# Reading a nanobody interface on a histidine kinase

The binder covers a β-sheet face and adjoining loops on a histidine kinase from Flavobacteriaceae, possibly a single domain of that protein. This surface mixes hydrophobic, polar and charged side chains. All structures and binding outcomes here are computed, and none is measured.

Target: MFSIFQELTTNTLKYAKANTIDIQLDVLNECLFFVYEDDGIGFDLSMITLGIGLTNIKNRVENYNGILHIDSKPNRGTNINIEIPLKA

Starting nanobody: QVQLVESGGGLVQAGGSLRLSCGASGTDVSRNYVGWYRQASGKQRELVASILLSGRTNYADSVKGRFTISRDNAKNTVYLQMNSLKPEDTAVYYCKARGYFRRDEGEYWGQGTQVTVSS

The predicted pose of the binder on its target:
């Protein structure tokens, strides 16, 4: 689980060219939230959605019954949210 | 500044339905955890339903199958559709938002709306 957060953060930061990043890890109502935000260059999710790297990370999150959500567009920064239930 | 305003409460007979609304200003509901909580007289506030940033929903066992939380991003509003209401659903219902992104960070509560279910 933790390695997923590290891998996603590292890959996003590699291309972000951001002035500011913010990372939070929180637990609310037995749900783990990983939240990443940057003000960088962003990327086009339509070109990335076919990428094996993002698919692998999404599948690994889903193995924890979680959801990976990425909101990014060119020149609009990147917002990443992973939500993982801590109970079945 | 973030504000949440609940509406739609009232008096209804058991078996009836109500739809609560939580209108937000100063933040987007899609950028927040949003939860409906309720507090019956003399009791602690309890989670009823929540909708996560992803749109995933969660429900308390006592309301599963009867209540539905939903989000309308265009109206910046979160709804709680309450069906098959029971007298034990009587409470003040509160909307809570928890923002995680820098511009929305914080925890916010509405003023509450009374729901009274008569037998």
């Amino acid at each position: 689980m933790f390695s997923i957060f590290q891998e996603l953060t590292t890959n996003t930061l590699k291309y972000a060219k951001a002035n500011t990043i913010d990372i939070q890890l929180d637990v609310l109502n037995e749900c783990l939230f990983f939240v990443y935000e940057d003000d960088g260059i962003g990327f086009d999710l339509s070109m990335i959605t076919l990428g094996i790297g993002l698919t692998n990370i999404k599948n690994r999150v889903e193995n924890y019954n979680g959801i990976l959500h990425i909101d990014s567009k060119p020149n609009r920064g990147t917002n990443i949210n992973i939500e993982i239930p801590l109970k079945a | 500044q973030v504000q949440l305003v609940e509406s739609g409460g009232g008096l209804v007979q058991a078996g009836g339905s109500l739809r609560l609304s939580c209108g937000a200003s100063g933040t987007d509901v899609s950028r927040n955890y949003v939860g409906w909580y309720r507090q019956a007289s003399g009791k602690q506030r309890e989670l009823v339903a929540s909708i996560l940033l992803s749109g995933r929903t969660n429900y308390a066992d006592s309301v599963k199958g009867r209540f539905t939380i939903s989000r309308d991003n265009a109206k910046n509003t979160v709804y709680l559709q309450m069906n098959s209401l029971k007298p034990e659903d009587t409470a003040v219902y509160y909307c809570k938002a928890r923002g995680y992104f820098r511009r929305d960070e914080g925890e916010y509560w509405g003023q509450g709306t009374q729901v009274t279910v008569s037998s």

Numbering runs sequentially along each chain, without an antibody scheme. Every mutation is in the binder, and each variant is compared with the parent sequence, the best design up to that point.

## Tyr33 to Met, Ser54 to Arg, Arg56 to Phe

Problem: What follows from Tyr33 to Met in CDR1, with Ser54 to Arg and Arg56 to Phe in CDR2?

Solution: Predicted binding is reduced. In the parent, Tyr33, Ser54 and Arg56 hydrogen-bond to target Asn29, Glu83 and the Asn65 backbone, respectively. The variant has no reliable placement, so the cause is unclear.

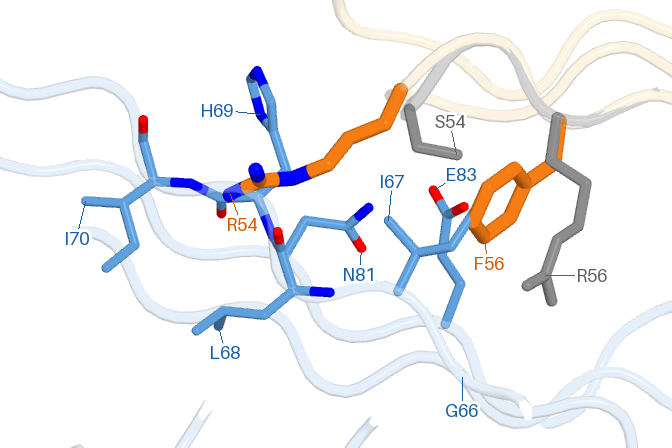
Arg56 to Phe and Ser54 to Arg, overlaid on the parent's pose near target Ile67 and Glu83, with old side chains gray, new ones orange and target residues blue. Throughout, dashed lines are the polar contacts of just the one model drawn; the text counts only contacts that most of the models share.

## Arg56 to Val, Tyr100 to Phe, Glu105 to Asn

Problem: How does Arg56 to Val fare alongside Tyr100 to Phe and Glu105 to Asn in CDR3?

Solution: Predicted binding is essentially unchanged. Val56 only grazes target Ile67. Phe100 loses the hydrogen bond to target Asp26 but keeps hydrophobic contact with Phe33 and Val35, while Asn105 bonds to target Gln24. Gains may offset losses, and the parent stays.

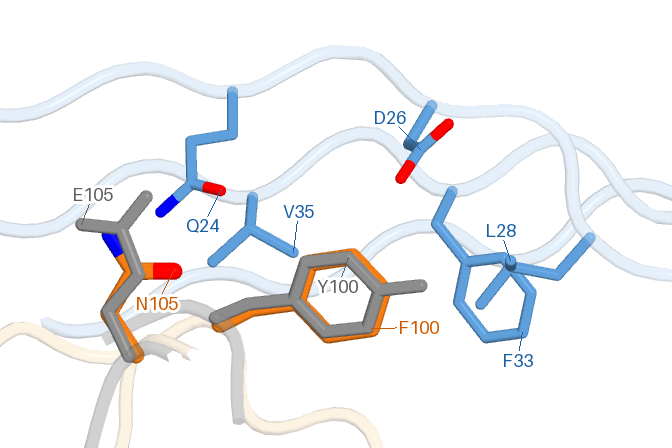
Tyr100 to Phe and Glu105 to Asn, with target Gln24, Asp26 and Phe33.

## Tyr33 to Ile, Ser54 to Leu, Phe101 to Ile

Problem: What do Tyr33 to Ile, Ser54 to Leu and Phe101 to Ile do together?

Solution: The variant ranks worse. It gives up hydrogen-bonding side chains and the CDR3 ring lying against target Val35, Glu37 and Asn79. Without a dependable modelled complex, no single mutation can be blamed.

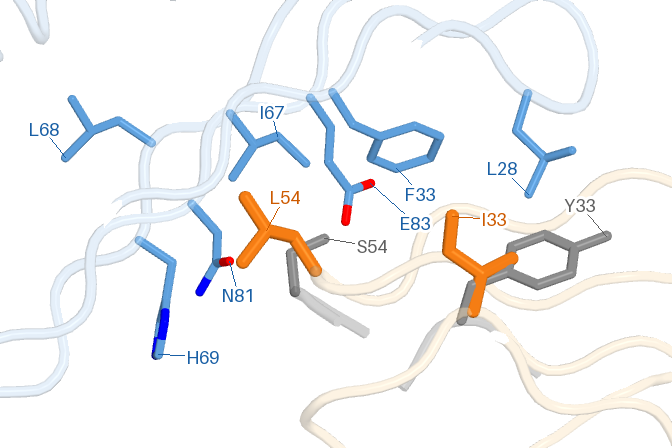
Ser54 to Leu and Tyr33 to Ile, with target Leu28, Ile67 and Glu83.

## Glu105 to Arg

Problem: How does reversing a charge, Glu105 to Arg, affect the prediction?

Solution: Predicted affinity rises sharply. Glu105 merely brushes target Gln24, whereas Arg105 rests against it and forms a salt bridge with target Asp22. A positive charge probably suits this acidic patch. This variant becomes the parent sequence.

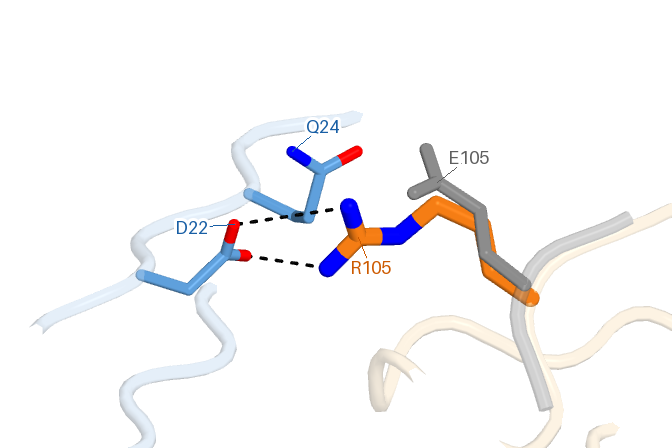
Glu105 to Arg, with target Asp22 and Gln24.

## Tyr33 to Ala, Tyr100 to Phe, Glu107 to Thr

Problem: What comes of combining Tyr33 to Ala, Tyr100 to Phe and Glu107 to Thr?

Solution: The predicted loss is large. Ala33 scarcely reaches target Leu28 and loses the bond to Asn29, while Phe100 loses its bond to target Asp26. Position 107 has no stable contact either way. Shrinking Tyr33 is a plausible but unisolated cause.

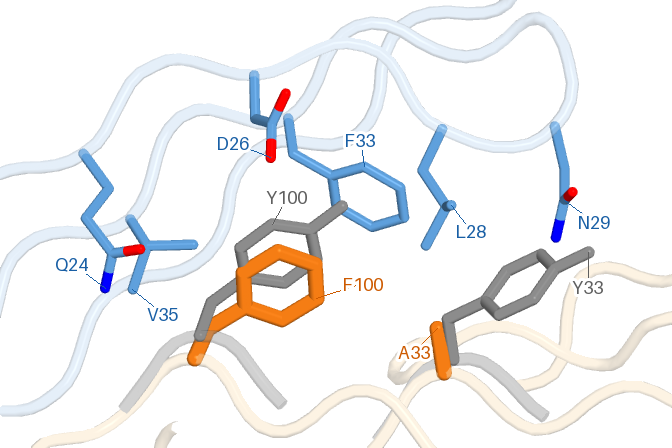
Tyr100 to Phe and Tyr33 to Ala, with target Asp26, Leu28 and Asn29.

## Tyr33 to Met

Problem: What does Tyr33 to Met do alone?

Solution: Predicted binding is greatly reduced. Methionine still lies against target Leu28, but the hydrogen bonds from binder positions 33 and 37 to target Asn29 disappear. This parent appears to depend on that polar anchoring.

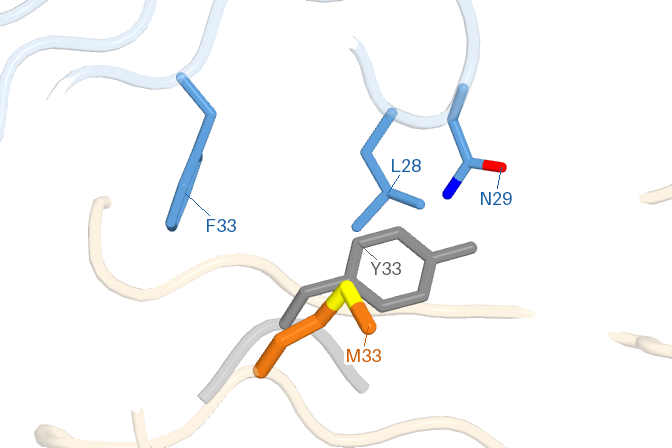
Tyr33 to Met, with target Leu28, Asn29 and Phe33.

## Tyr33 to Ile, Lys96 to Asp, Phe101 to Tyr

Problem: Where do Tyr33 to Ile, Lys96 to Asp and Phe101 to Tyr leave the design?

Solution: Predicted affinity falls. Ile33 contacts target Leu28 and Phe33 but no longer bonds to Asn29. Asp96, in CDR3, loses a faint contact with target Leu28, while Tyr101 keeps phenylalanine's partners. The missing bond or the added negative charge could be responsible.

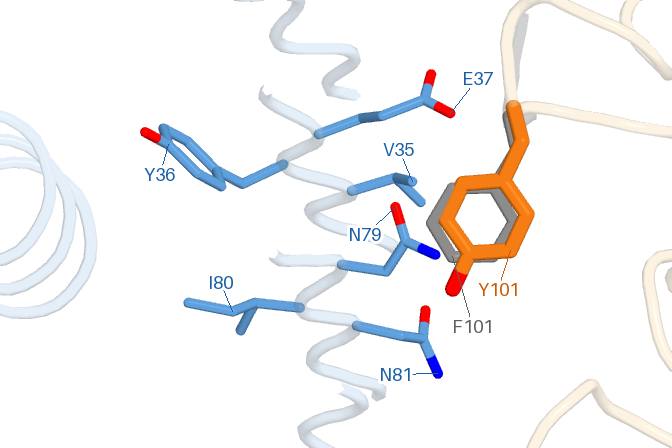
Phe101 to Tyr, with target Val35, Glu37 and Asn79.

## Leu53 to His, Lys96 to Ile, Arg105 to Gln

Problem: How does a variant with Leu53 to His, Lys96 to Ile and Arg105 to Gln rank?

Solution: It ranks far worse, with no trustworthy placement. Neutral Gln105 cannot keep the salt bridge to target Asp22, and histidine replaces a CDR2 leucine nestled against target Asn81. Either may contribute.

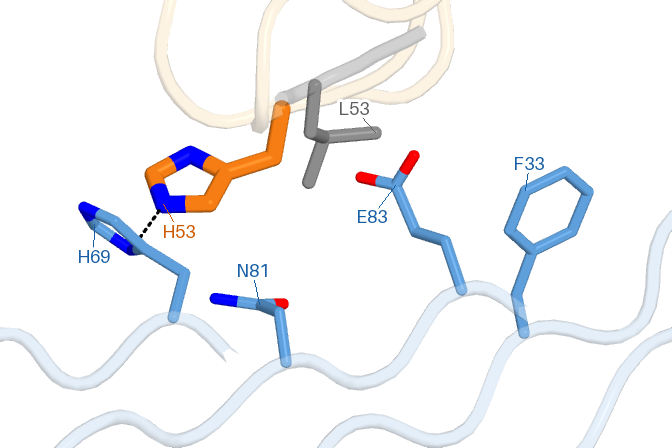
Leu53 to His, with target Phe33, Asn81 and Glu83.

## Tyr33 to Met, Ser54 to Arg, Arg56 to Phe

Problem: What happens when Tyr33 to Met, Ser54 to Arg and Arg56 to Phe are applied to the parent carrying Arg105?

Solution: Predicted binding is improved, and this becomes the parent sequence. Arg54 keeps serine's backbone bond to target Glu83, reaches His69 and hydrogen-bonds to Asn81. Phe56 gives up the bond to target Asn65 but lies against Cys31, Ile67, Glu83 and Pro85. Met33 makes only light contact, while binder Ser50 and the Phe56 backbone now bond to target Asn29.

Because Met33 alone is a predicted loss, the CDR2 pair probably supplies the gain. The same trio ranks worse without Arg105, so background matters.

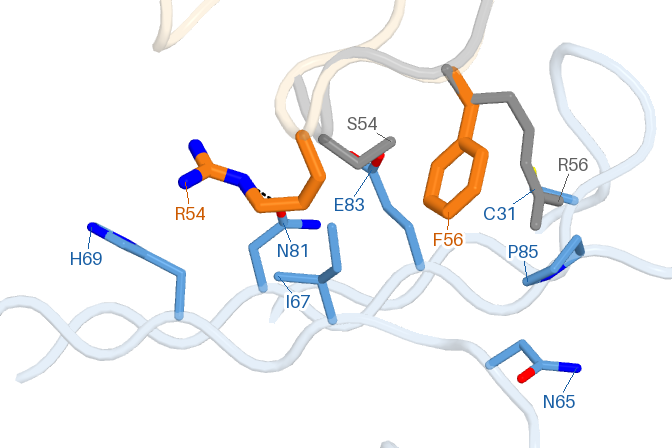
Arg56 to Phe and Ser54 to Arg, with the old binder overlaid on the new pose near target Cys31, Asn81 and Pro85.

## Arg54 to Tyr

Problem: What is the effect of Arg54 to Tyr?

Solution: The variant is predicted to bind much more weakly. Its position is uncertain, but a rigid, neutral ring may be unable to follow arginine's path among target Ile67, His69, Asn81 and acidic Glu83.

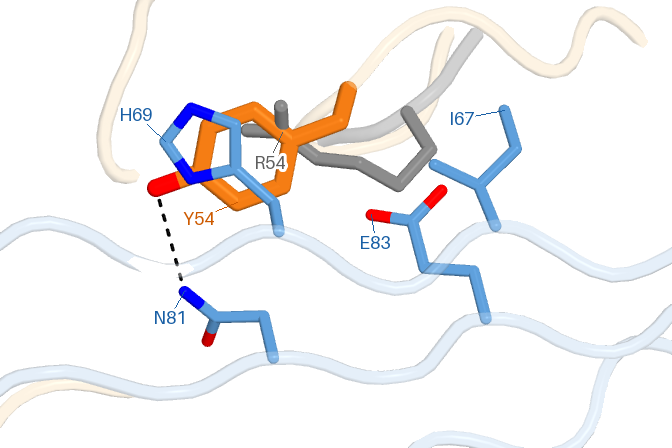
Arg54 to Tyr, with target Ile67, His69, Asn81 and Glu83.

## Phe56 to Arg

Problem: How does restoring the starting residue, Phe56 to Arg, turn out?

Solution: Predicted affinity falls steeply. Of the ring's target partners, arginine keeps only Pro85, and the backbone bonds from binder positions 50 and 56 to target Asn29 vanish. This largely hydrophobic patch seems to prefer a nonpolar ring.

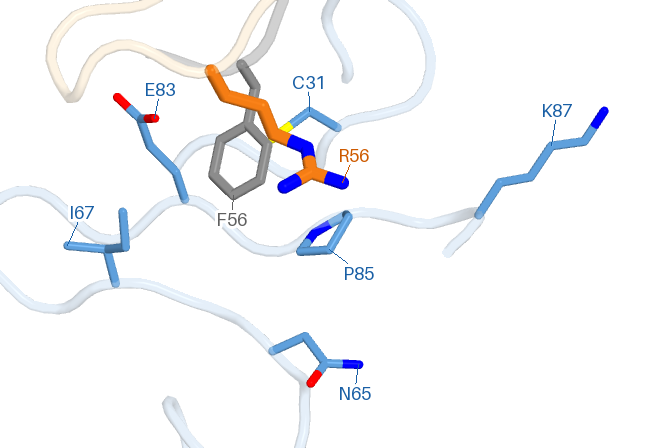
Phe56 to Arg, with target Cys31, Ile67 and Pro85.

## Phe56 to Leu

Problem: What does the smaller hydrophobe in Phe56 to Leu change?

Solution: A large predicted loss results. Leucine touches target Cys31 and Glu83 but misses Ile67 and Pro85, and the backbone bonds to Asn29 go again. Hydrophobicity alone appears insufficient.

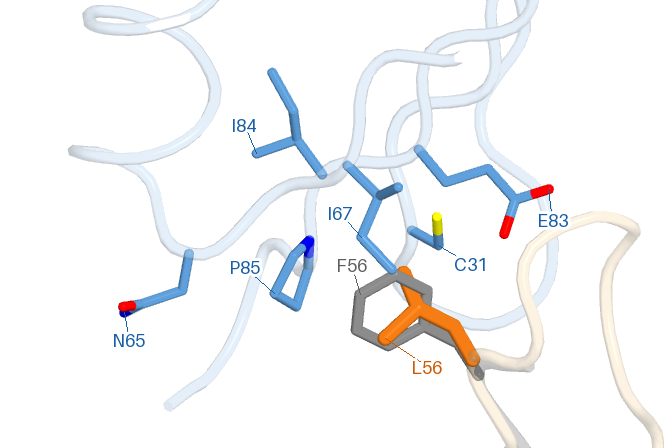
Phe56 to Leu, with target Cys31, Ile67, Glu83 and Pro85.

## Ser50 to Leu

Problem: What follows from Ser50 to Leu in CDR2?

Solution: Predicted binding is strongly reduced. Serine hydrogen-bonds to target Asn29, while leucine only presses against it. Binder Leu52 also loses contact with target Phe33, suggesting that the extra bulk displaces the loop.

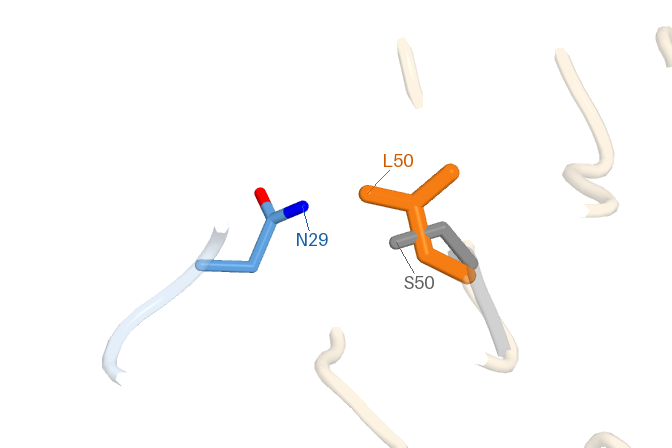
Ser50 to Leu, with target Asn29.

## Phe56 to Trp

Problem: How does the larger ring in Phe56 to Trp compare?

Solution: It ranks far worse. Tryptophan keeps phenylalanine's side-chain partners and adds target Gly66, but loses the backbone bond to Asn29, and binder Arg54 packs less against target Asn81. These changes only partly explain the drop, though the ring may be too large.

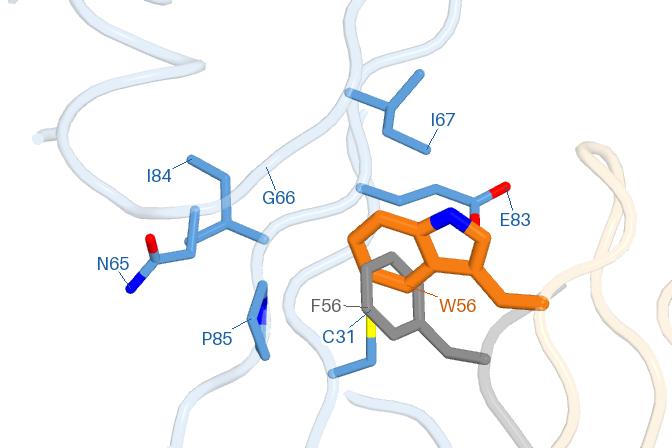
Phe56 to Trp, with target Cys31, Gly66, Ile67 and Pro85.

## Phe101 to Lys

Problem: What does Phe101 to Lys do to the prediction?

Solution: Predicted affinity drops substantially, and no convincing complex emerges. Although target Glu37 is close, a positive charge apparently cannot replace the ring's broad contact with Val35, Glu37 and Asn79.

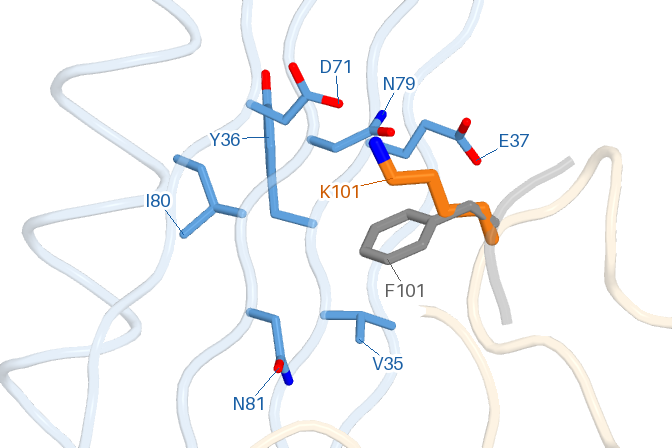
Phe101 to Lys, overlaid on the parent's pose near target Val35, Glu37 and Asn79.

## Arg54 to Asn

Problem: How does the shorter side chain in Arg54 to Asn fare?

Solution: The predicted loss is large. Asparagine preserves the hydrogen bonds to target Asn81 and Glu83, but packs against neither His69 nor Asn81. Arginine's reach, and perhaps its charge, seem to matter beyond those bonds.

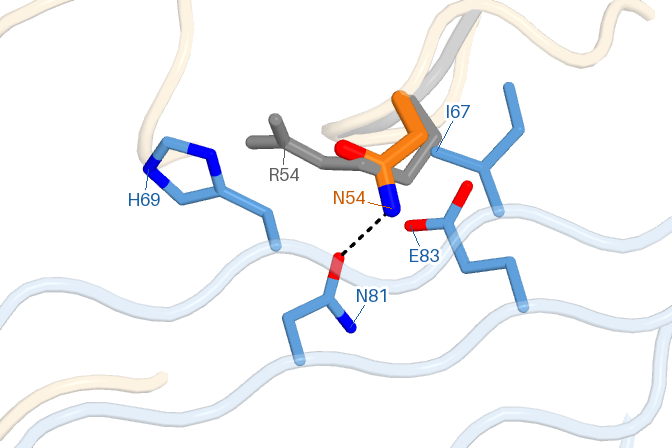
Arg54 to Asn, with target His69, Asn81 and Glu83.

## What this target wants

The best design carries Tyr33 to Met, Ser54 to Arg, Arg56 to Phe and Glu105 to Arg, and is predicted to bind far more tightly than the start.

Final nanobody: QVQLVESGGGLVQAGGSLRLSCGASGTDVSRNMVGWYRQASGKQRELVASILLRGFTNYADSVKGRFTISRDNAKNTVYLQMNSLKPEDTAVYYCKARGYFRRDRGEYWGQGTQVTVSS

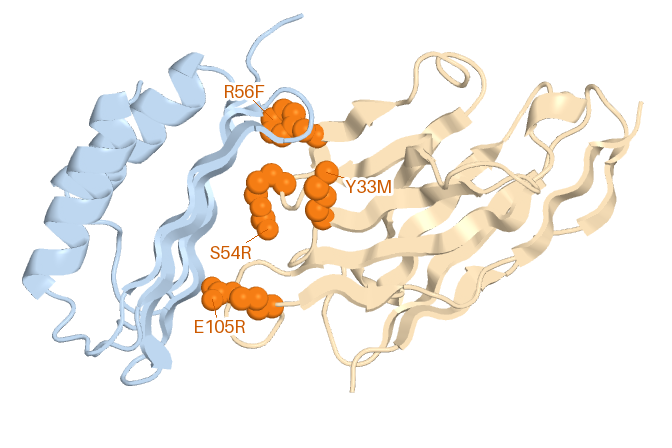
The final complex, with the target pale blue, the binder pale orange and side chains that differ from the start as orange spheres.

In CDR3, the predictions favor arginine at 105, which forms salt bridges with target Asp22 and Glu37, and an aromatic ring at 101 over target Val35. Binder Tyr100 covers target Leu28 and Phe33, and Arg102 also pairs with target Asp22, though neither is tested alone.

In CDR2, they favor a small hydrogen-bonding residue at 50 beside target Asn29, a long arginine at 54, and phenylalanine at 56 against target Cys31, Ile67 and Pro85. Binder Leu52 and Leu53 add hydrophobic contact with target Phe33.

The predictions argue against hydrophobic bulk at 50, tyrosine or asparagine at 54, arginine, leucine or tryptophan at 56, and lysine at 101. They also discourage removing Tyr33 unless other binder residues take over the hydrogen bonding to target Asn29.